# Shaping a minibinder for a DUF5655 protein

Our target was a DUF5655 domain-containing protein from Pseudomonadota.

Here is the sequence used: MTLKKNSPIPDDNHIARHIPWNKLRKDMDDNVLGVLGEAFKLKPKEKYLSATLLEYFPGTYTDQIESVVREVRKYYHVKPKSHFAIGKVEDIHTLCQEKRKLKLRIVSFPTTTKLLADGASYKNESHVSVKQLPQDDMELLEFLATDVWNYLVLNSSISP

Its binding site combined strand residues, including R25, L33, Y151 and L152, with an acidic helical stretch carrying E142 and D147. Target loops supplied D27, N31 and N150, while H14, Y61, K88 and D91 extended the site.

We began with this 64-residue minibinder: DERLEEALAGLSNKERIKVLVFLLKQAQARRHAAARRGQPELDPEDQEMARAIRRLGRRYADAR

Predicted complex (target, then binder):
Amino acid sequence: MTLKKNSPIPDDNHIARHIPWNKLRKDMDDNVLGVLGEAFKLKPKEKYLSATLLEYFPGTYTDQIESVVREVRKYYHVKPKSHFAIGKVEDIHTLCQEKRKLKLRIVSFPTTTKLLADGASYKNESHVSVKQLPQDDMELLEFLATDVWNYLVLNSSISP
Amino acid sequence: DERLEEALAGLSNKERIKVLVFLLKQAQARRHAAARRGQPELDPEDQEMARAIRRLGRRYADAR
């Protein structure tokens, strides 16, 4: 099954973003306090903010979380201390409307990448693009980090 | 939010962060348990508490 490119993700759906260790807010003992707003800035190779759709995958919510983590591992080296931040699409829209009167586009965006294992071409059909997120509005990004993407799943807690 | 901040007011910043880490770990454990029951969202009251803990954690960590 292939989702149509640029089709809106339903408000009751959930998306996950990989958060490397250096983009987590930590105390002096390395306890995780949350996500830094800068985790939601575009990486050098990203045209739009990338995330993964939980509801693309079958099964329970826990099954979907595990599937998202294993999906990202196929094409990206996810270190043991990395986390995945899970947010609800509705909460993104509500926050952006409330704080800035912004309407983002959160869409299915299947993308082609390469598998880490052998470099083979791979179509990631669960890929989501978050479009029109202001990159120079760090206050908004911090609100997103605290109010939307606050459920964190440790990579190393998910078996291979 | 205000009640949590008032409860922490008599503590040093180091102690405040330790209490918030404890509360965050409990909140994450509840999120994982709810996920195992197929419940992707917390009750609204619990969700607002989780947000408050995150906001205060950011504030106290930045104040160091």
């Amino acid at each position: 099954m292939t989702l149509k490119k640029n089709s809106p993700i339903p408000d009751d759906n959930h998306i996950a973003r990989h958060i490397p260790w250096n983009k987590l807010r930590k105390d002096m003992d390395d306890n995780v306090l949350g996500v830094l707003g800068e985790a939601f800035k575009l990486k050098p190779k990203e045209k739009y903010l990338s995330a993964t759709l939980l509801e693309y995958f079958p099964g329970t919510y826990t099954d979907q979380i595990e599937s998202v983590v294993r999906e990202v591992r196929k094409y990206y080296h996810v270190k043991p201390k990395s986390h995945f931040a899970i947010g609800k699409v509705e909460d993104i829209h509500t926050l952006c409307q409330e704080k800035r009167k912004l309407k983002l586009r959160i869409v299915s965006f299947p993308t082609t990448t390469k598998l880490l294992a052998d470099g083979a071409s791979y179509k990631n059909e669960s890929h989501v693009s978050v479009k029109q997120l202001p990159q120079d509005d760090m206050e908004l990004l911090e609100f997103l980090a605290t109010d939307v993407w606050n459920y964190l799943v440790l990579n190393s807690s998910i078996s291979p | 939010d205000e009640r949590l901040e008032e409860a922490l007011a008599g503590l040093s910043n180091k102690e405040r962060i330790k209490v918030l880490v404890f509360l965050l770990k409990q909140a994450q454990a509840r999120r994982h348990a709810a996920a195992r029951r197929g419940q992707p969202e917390l009750d609204p009251e619990d969700q607002e508490m989780a947000r408050a803990i995150r906001r205060l954690g950011r504030r106290y960590a930045d104040a160091r």

It met the target through its second and third helices and the loop between them. A script made each mutant from the best design so far, which we'll call the template. However plausible they look, the structures and binding effects were all computed, and none was measured. Mutations always refer to the binder, and target residues are identified as such.

## 1. D1Q+R64Q

Let's start at the ends of the chain. D1 had no lasting contact with the target, and R64 only grazed target K26. The mutant ranked better and became the template. Neither glutamine held on to the target, although binder V21 gained packing against target L33. The contacts offered little explanation, and neither mutation could be credited alone.

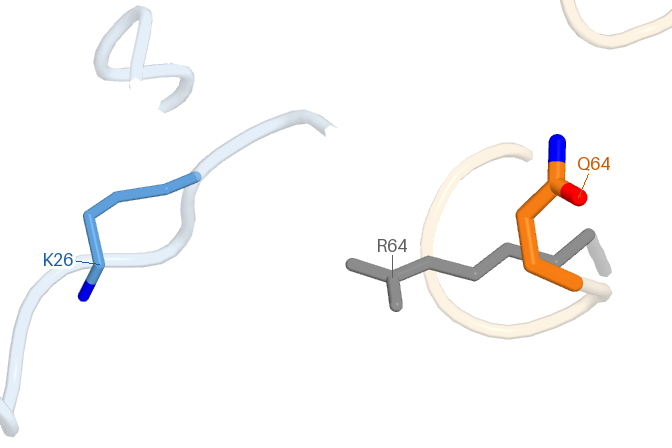
R64Q beside target K26, with the old side chain in gray, the new one in orange and the target in blue. These views use one predicted model apiece and draw its polar contacts as dashes; the description keeps to bonds found in a majority of the models.

## 2. R58K

On helix 3, R58 formed a salt bridge with target E142 but also lay near the positive charge of target R25. Lysine was predicted to bind more tightly, and it was carried forward. It packed against both residues without the bridge. Binder Q28 and R54 picked up hydrogen bonds to the target backbone, while binder D62 lost its salt bridge to target R25. Perhaps the smaller charged group sat more comfortably beside that arginine.

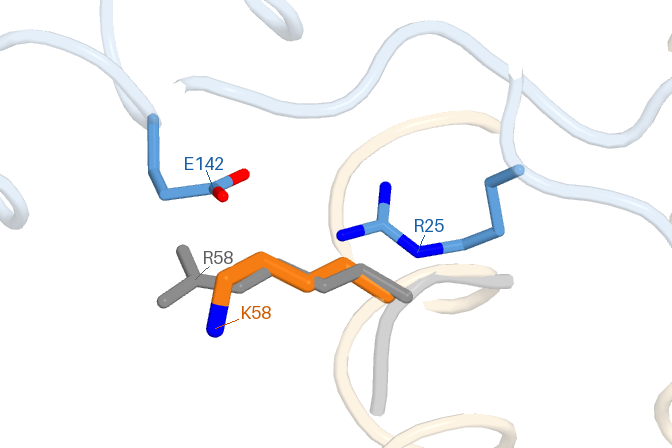
R58K with target R25 and E142.

## 3. Q39R

Q39, in the connecting loop, just brushed target Y61. This mutant came out far behind in the prediction. Arginine made the same marginal contact, but binder Q28 lost its bond to the backbone of target N150, and binder V21 and A35 lost some packing. The harm may have been indirect, through a shift in how helix 2 sat.

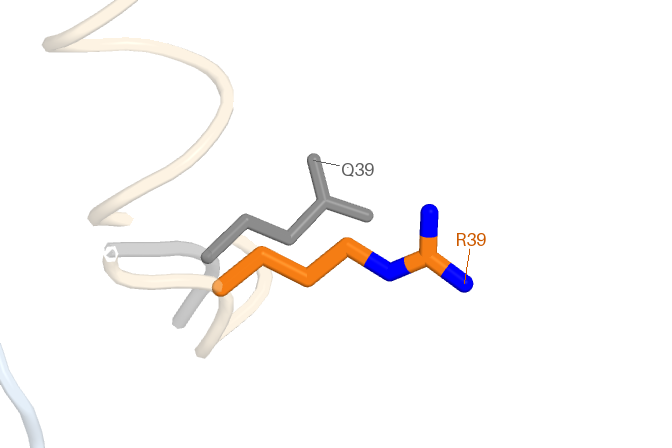
Q39R, with no target residue near enough to be drawn.

## 4. V21Q+K25Y

Now we turn to helix 2, where V21 rested against target D27 and N31, and K25 hydrogen-bonded to that same N31. The pair ranked far worse, and the binder could no longer be placed reliably. Larger side chains may have crowded this target loop, though we can't divide the blame between them.

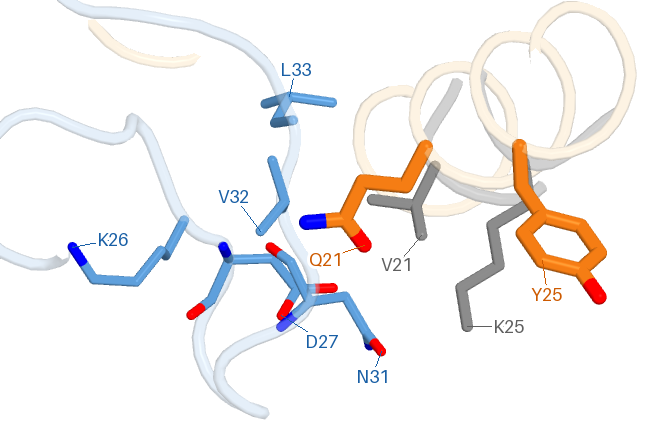
V21Q+K25Y laid onto the template's pose, with target K26, D27, N31, V32 and L33.

## 5. G57K

G57 on helix 3 lay just within reach of target R25 and L33. With lysine there, the design was expected to be a much weaker binder. No convincing arrangement of the complex emerged. Glycine has no side chain, so a long, positive one probably met both a shortage of room and repulsion from target R25.

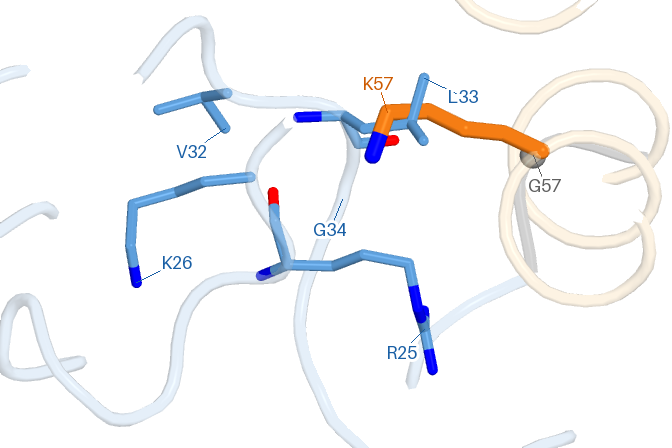
G57K laid onto the template's pose, near target R25, K26, V32, L33 and G34.

## 6. L24F

L24 on helix 2 made a hydrophobic contact with target L33. Phenylalanine was inferior by the score. Yet it touched more of the target, reaching V32, G34 and L152 as well. Elsewhere, binder E41 lost its hydrogen bond to target H14, and binder R51 switched its salt bridge from target D91 to D147. Accommodating the ring may have disturbed these polar contacts.

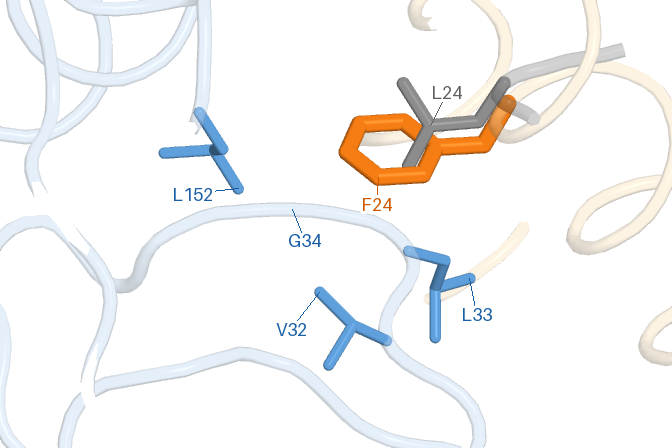
L24F among target V32, L33, G34 and L152.

## 7. E15Q+K58R

E15 on helix 2 had no regular partner on the target, while K58 lay against target R25 and E142. The mutant was predicted to bind more weakly. The salt bridges from binder R58 to target E142 and from binder D62 to target R25 returned, but binder Q28 lost its bond to target N150. This agreed with the earlier preference for lysine, although E15Q may also have contributed.

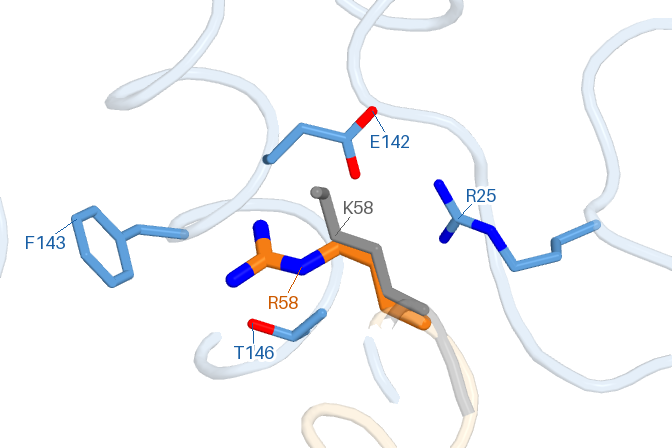
K58R with target R25, E142, F143 and T146.

## 8. Q28M+R55A

Q28 on helix 2 hydrogen-bonded to the backbone of target N150 and L152, and R55 on helix 3 formed a salt bridge with target D147. Replacing both gave a design far inferior by the score, with no dependable binding geometry. Methionine cannot reproduce an amide's hydrogen bonds, and alanine has no charge, so either loss could have mattered.

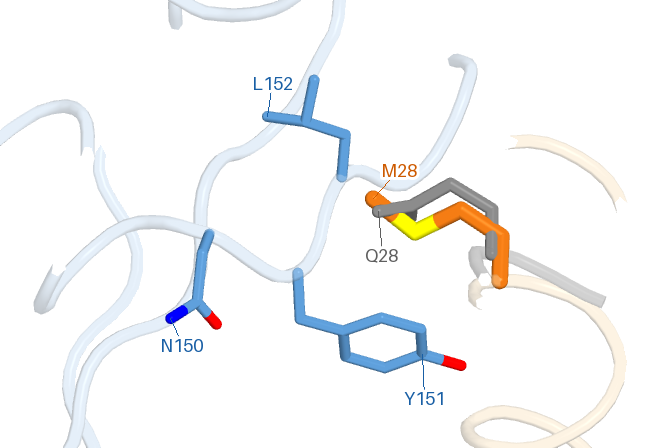
Q28M with target N150, Y151 and L152.

## 9. V21A+R54H

V21 leaned on target D27 and N31. R54, on helix 3, packed against target G34 and T146 and bonded to the backbone of target A145 and W149. The mutant ranked about level with the template, which stayed in place. Alanine only skimmed the target loop, while histidine packed against target T146 and N150 and bonded to the latter's backbone. New packing by binder I17 and Q28 may have helped offset the losses.

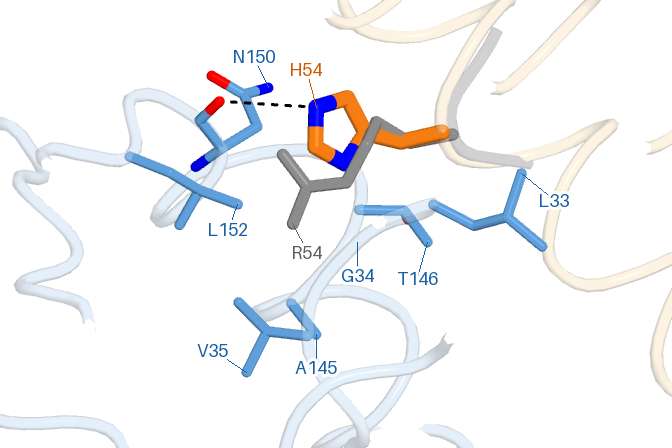
R54H amid target residues including G34, A145, T146 and N150.

## 10. R31M

R31 on helix 2 lay against target Y151. Methionine was predicted to bind much more weakly. It kept that contact, but binder E41 lost its bond to target H14, and binder A61 no longer packed against target R25. Arginine's flat, charged end may have suited the tyrosine better than a flexible thioether, though the contacts didn't explain so large a drop.

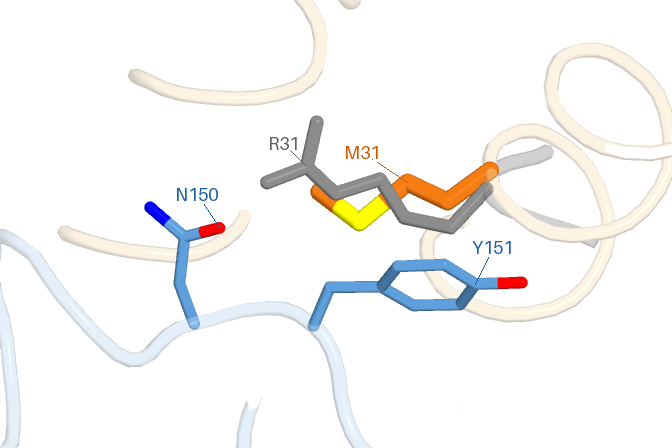
R31M beside target N150 and Y151.

## 11. A61I

Near the end of helix 3, A61 rested on target R25. Isoleucine came out roughly even in the prediction and was not kept. It reached target L33 too, but binder Q28 and R54 lost their bonds to the backbone of target N150 and A145, respectively. The gains and losses plausibly cancelled.

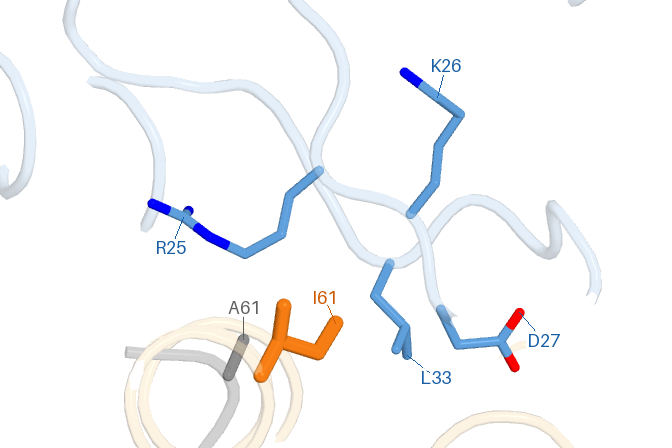
A61I with target R25, K26, D27 and L33.

## 12. A61F

What about an aromatic ring in place of that same alanine against target R25? This mutant ranked worse. Like isoleucine, phenylalanine touched target R25 and L33, while binder V21, Q28 and A35 all gave up contacts. The larger, stiffer side chain may have been harder to fit without displacing helix 2.

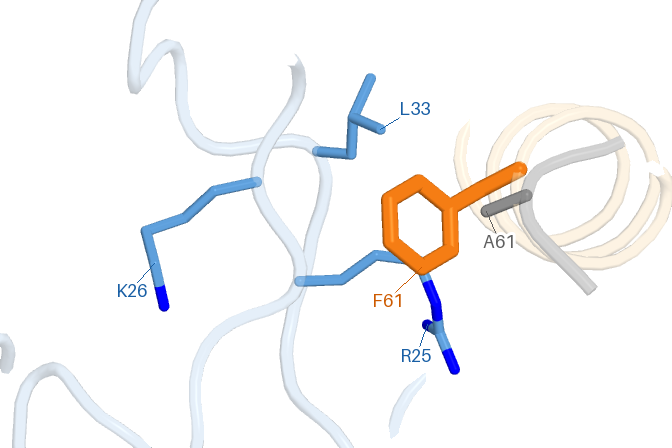
A61F with target R25, K26 and L33.

## 13. R31N+R55K

Here R31 was packed against target Y151, and R55 was paired with target D147. The mutant was expected to be a far weaker binder. Its position on the target was too uncertain to assign contacts. Asparagine offers little packing surface, and lysine keeps arginine's charge with less reach, so either mutation might have been responsible.

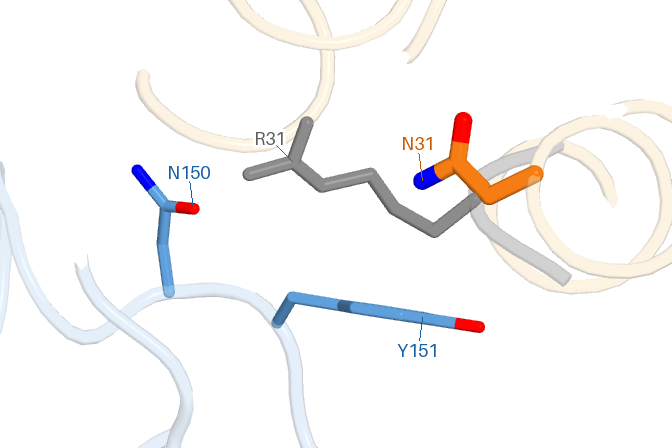
R31N beside target N150 and Y151.

## 14. V21N

V21, which sat against target D27 and N31, was now changed alone. The design ranked far worse. Asparagine did hydrogen-bond to target D27 and pack against target N31 and L33, but binder Q28 and R54 lost bonds to the target backbone. The new bond probably did not repay the cost of taking a polar amide out of water.

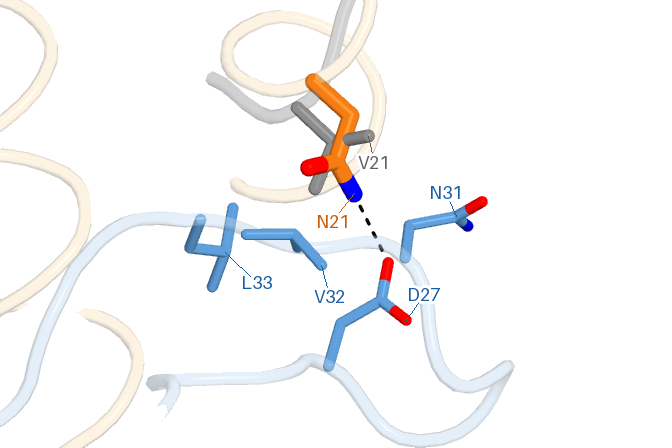
V21N with target D27, N31, V32 and L33.

## 15. K18E+R31F

Both positions were on helix 2, where K18 made no persistent target contact and R31 leaned on target Y151. The mutant came out ahead in the prediction and became the template. E18 stayed free of the target, while F31 packed against both target N150 and Y151. An aromatic ring may have fitted this patch particularly well, which would be consistent with methionine's poor result. Still, no mutant separated its effect from the charge reversal at position 18.

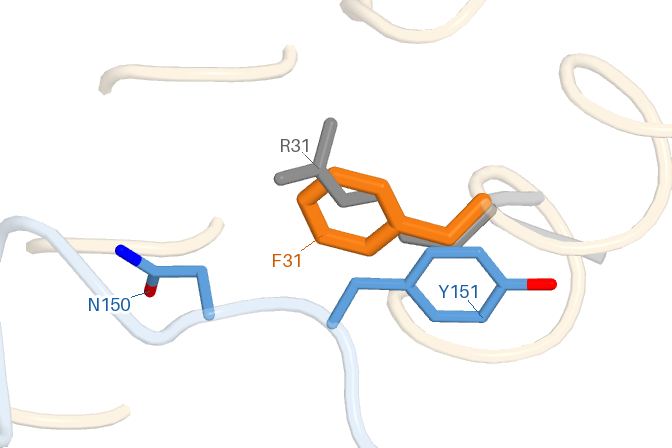
R31F beside target N150 and Y151.

## 16. A61E

In the new template, A61 still touched target R25. Glutamate was predicted to bind far more weakly, and no trustworthy placement was found. You might have expected a salt bridge with the arginine. One possible obstacle was that the target's acidic D27 and hydrophobic L33 also lay nearby, both poor neighbours for a carboxylate.

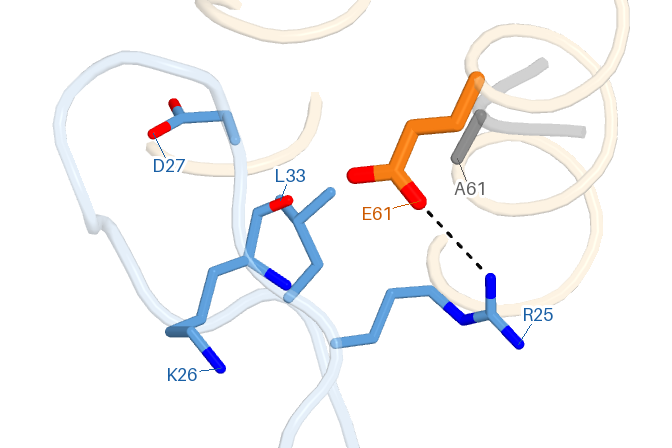
A61E with target R25, K26, D27 and L33.

## 17. Q39R+K58R

Loop residue Q39 now had no consistent target contact, and K58 lay against target R25 and E142. The combination was far inferior by the score. R39 grazed target Y61, and R58 recovered the bridge to target E142 while approaching the like charge of target R25. Binder Q28, F31 and A35 lost packing. Each arginine had been disfavoured in a single-mutation comparison, so both probably contributed.

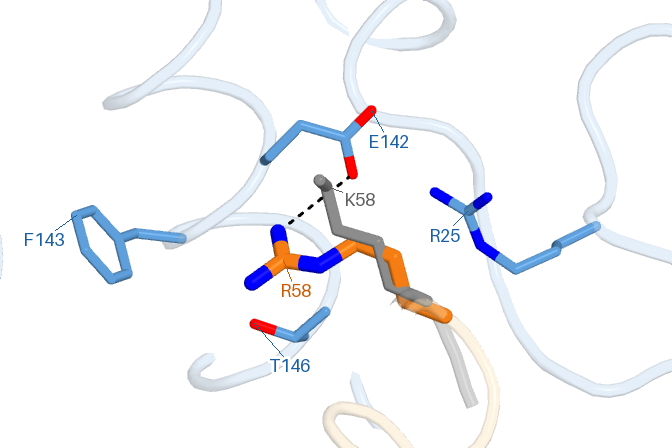
K58R with target R25, E142, F143 and T146.

## What this target wants from a binder

The best design was mutant 15, carrying D1Q+K18E+R31F+R58K+R64Q. It ranked far better than the starting design, and its interface was predicted with confidence.

Here is its sequence: QERLEEALAGLSNKERIEVLVFLLKQAQARFHAAARRGQPELDPEDQEMARAIRRLGKRYADAQ

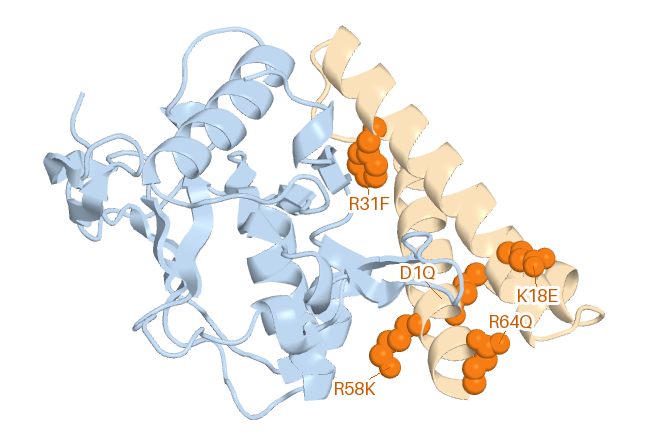
The final complex, with the target in pale blue, the binder in pale orange and side chains changed from the start as orange spheres.

So what should we take away? On helix 2, the predictions favoured modest hydrophobic side chains, with V21 against target D27 and N31, and L24 against target L33. The amide of binder Q28 bonded to the backbone of target N150 and L152. Binder F31, H32 and A35 gathered around target Y151, and a flat side chain seemed to suit position 31. In the loop, binder P40 packed against target H14 and Y61, while the acidic E41 engaged target H14 and K88.

On helix 3, the favoured design met target D91 and D147 with the positive charges of R51 and R55. Binder R54 bonded to the target backbone, a role that histidine also filled alongside V21A. Near target R25, the predictions preferred glycine at binder position 57 and lysine at 58, and accepted alanine or isoleucine at 61.

They argued against a polar amide at binder position 21, phenylalanine at 24 or 61, methionine at 31, arginine at 39, lysine at 57 and glutamate at 61. Replacing binder K25, Q28 or R55 also looked risky, although those changes came only in pairs. Above all, an extra salt bridge or a broader contact was no guarantee of tighter predicted binding when contacts elsewhere were lost.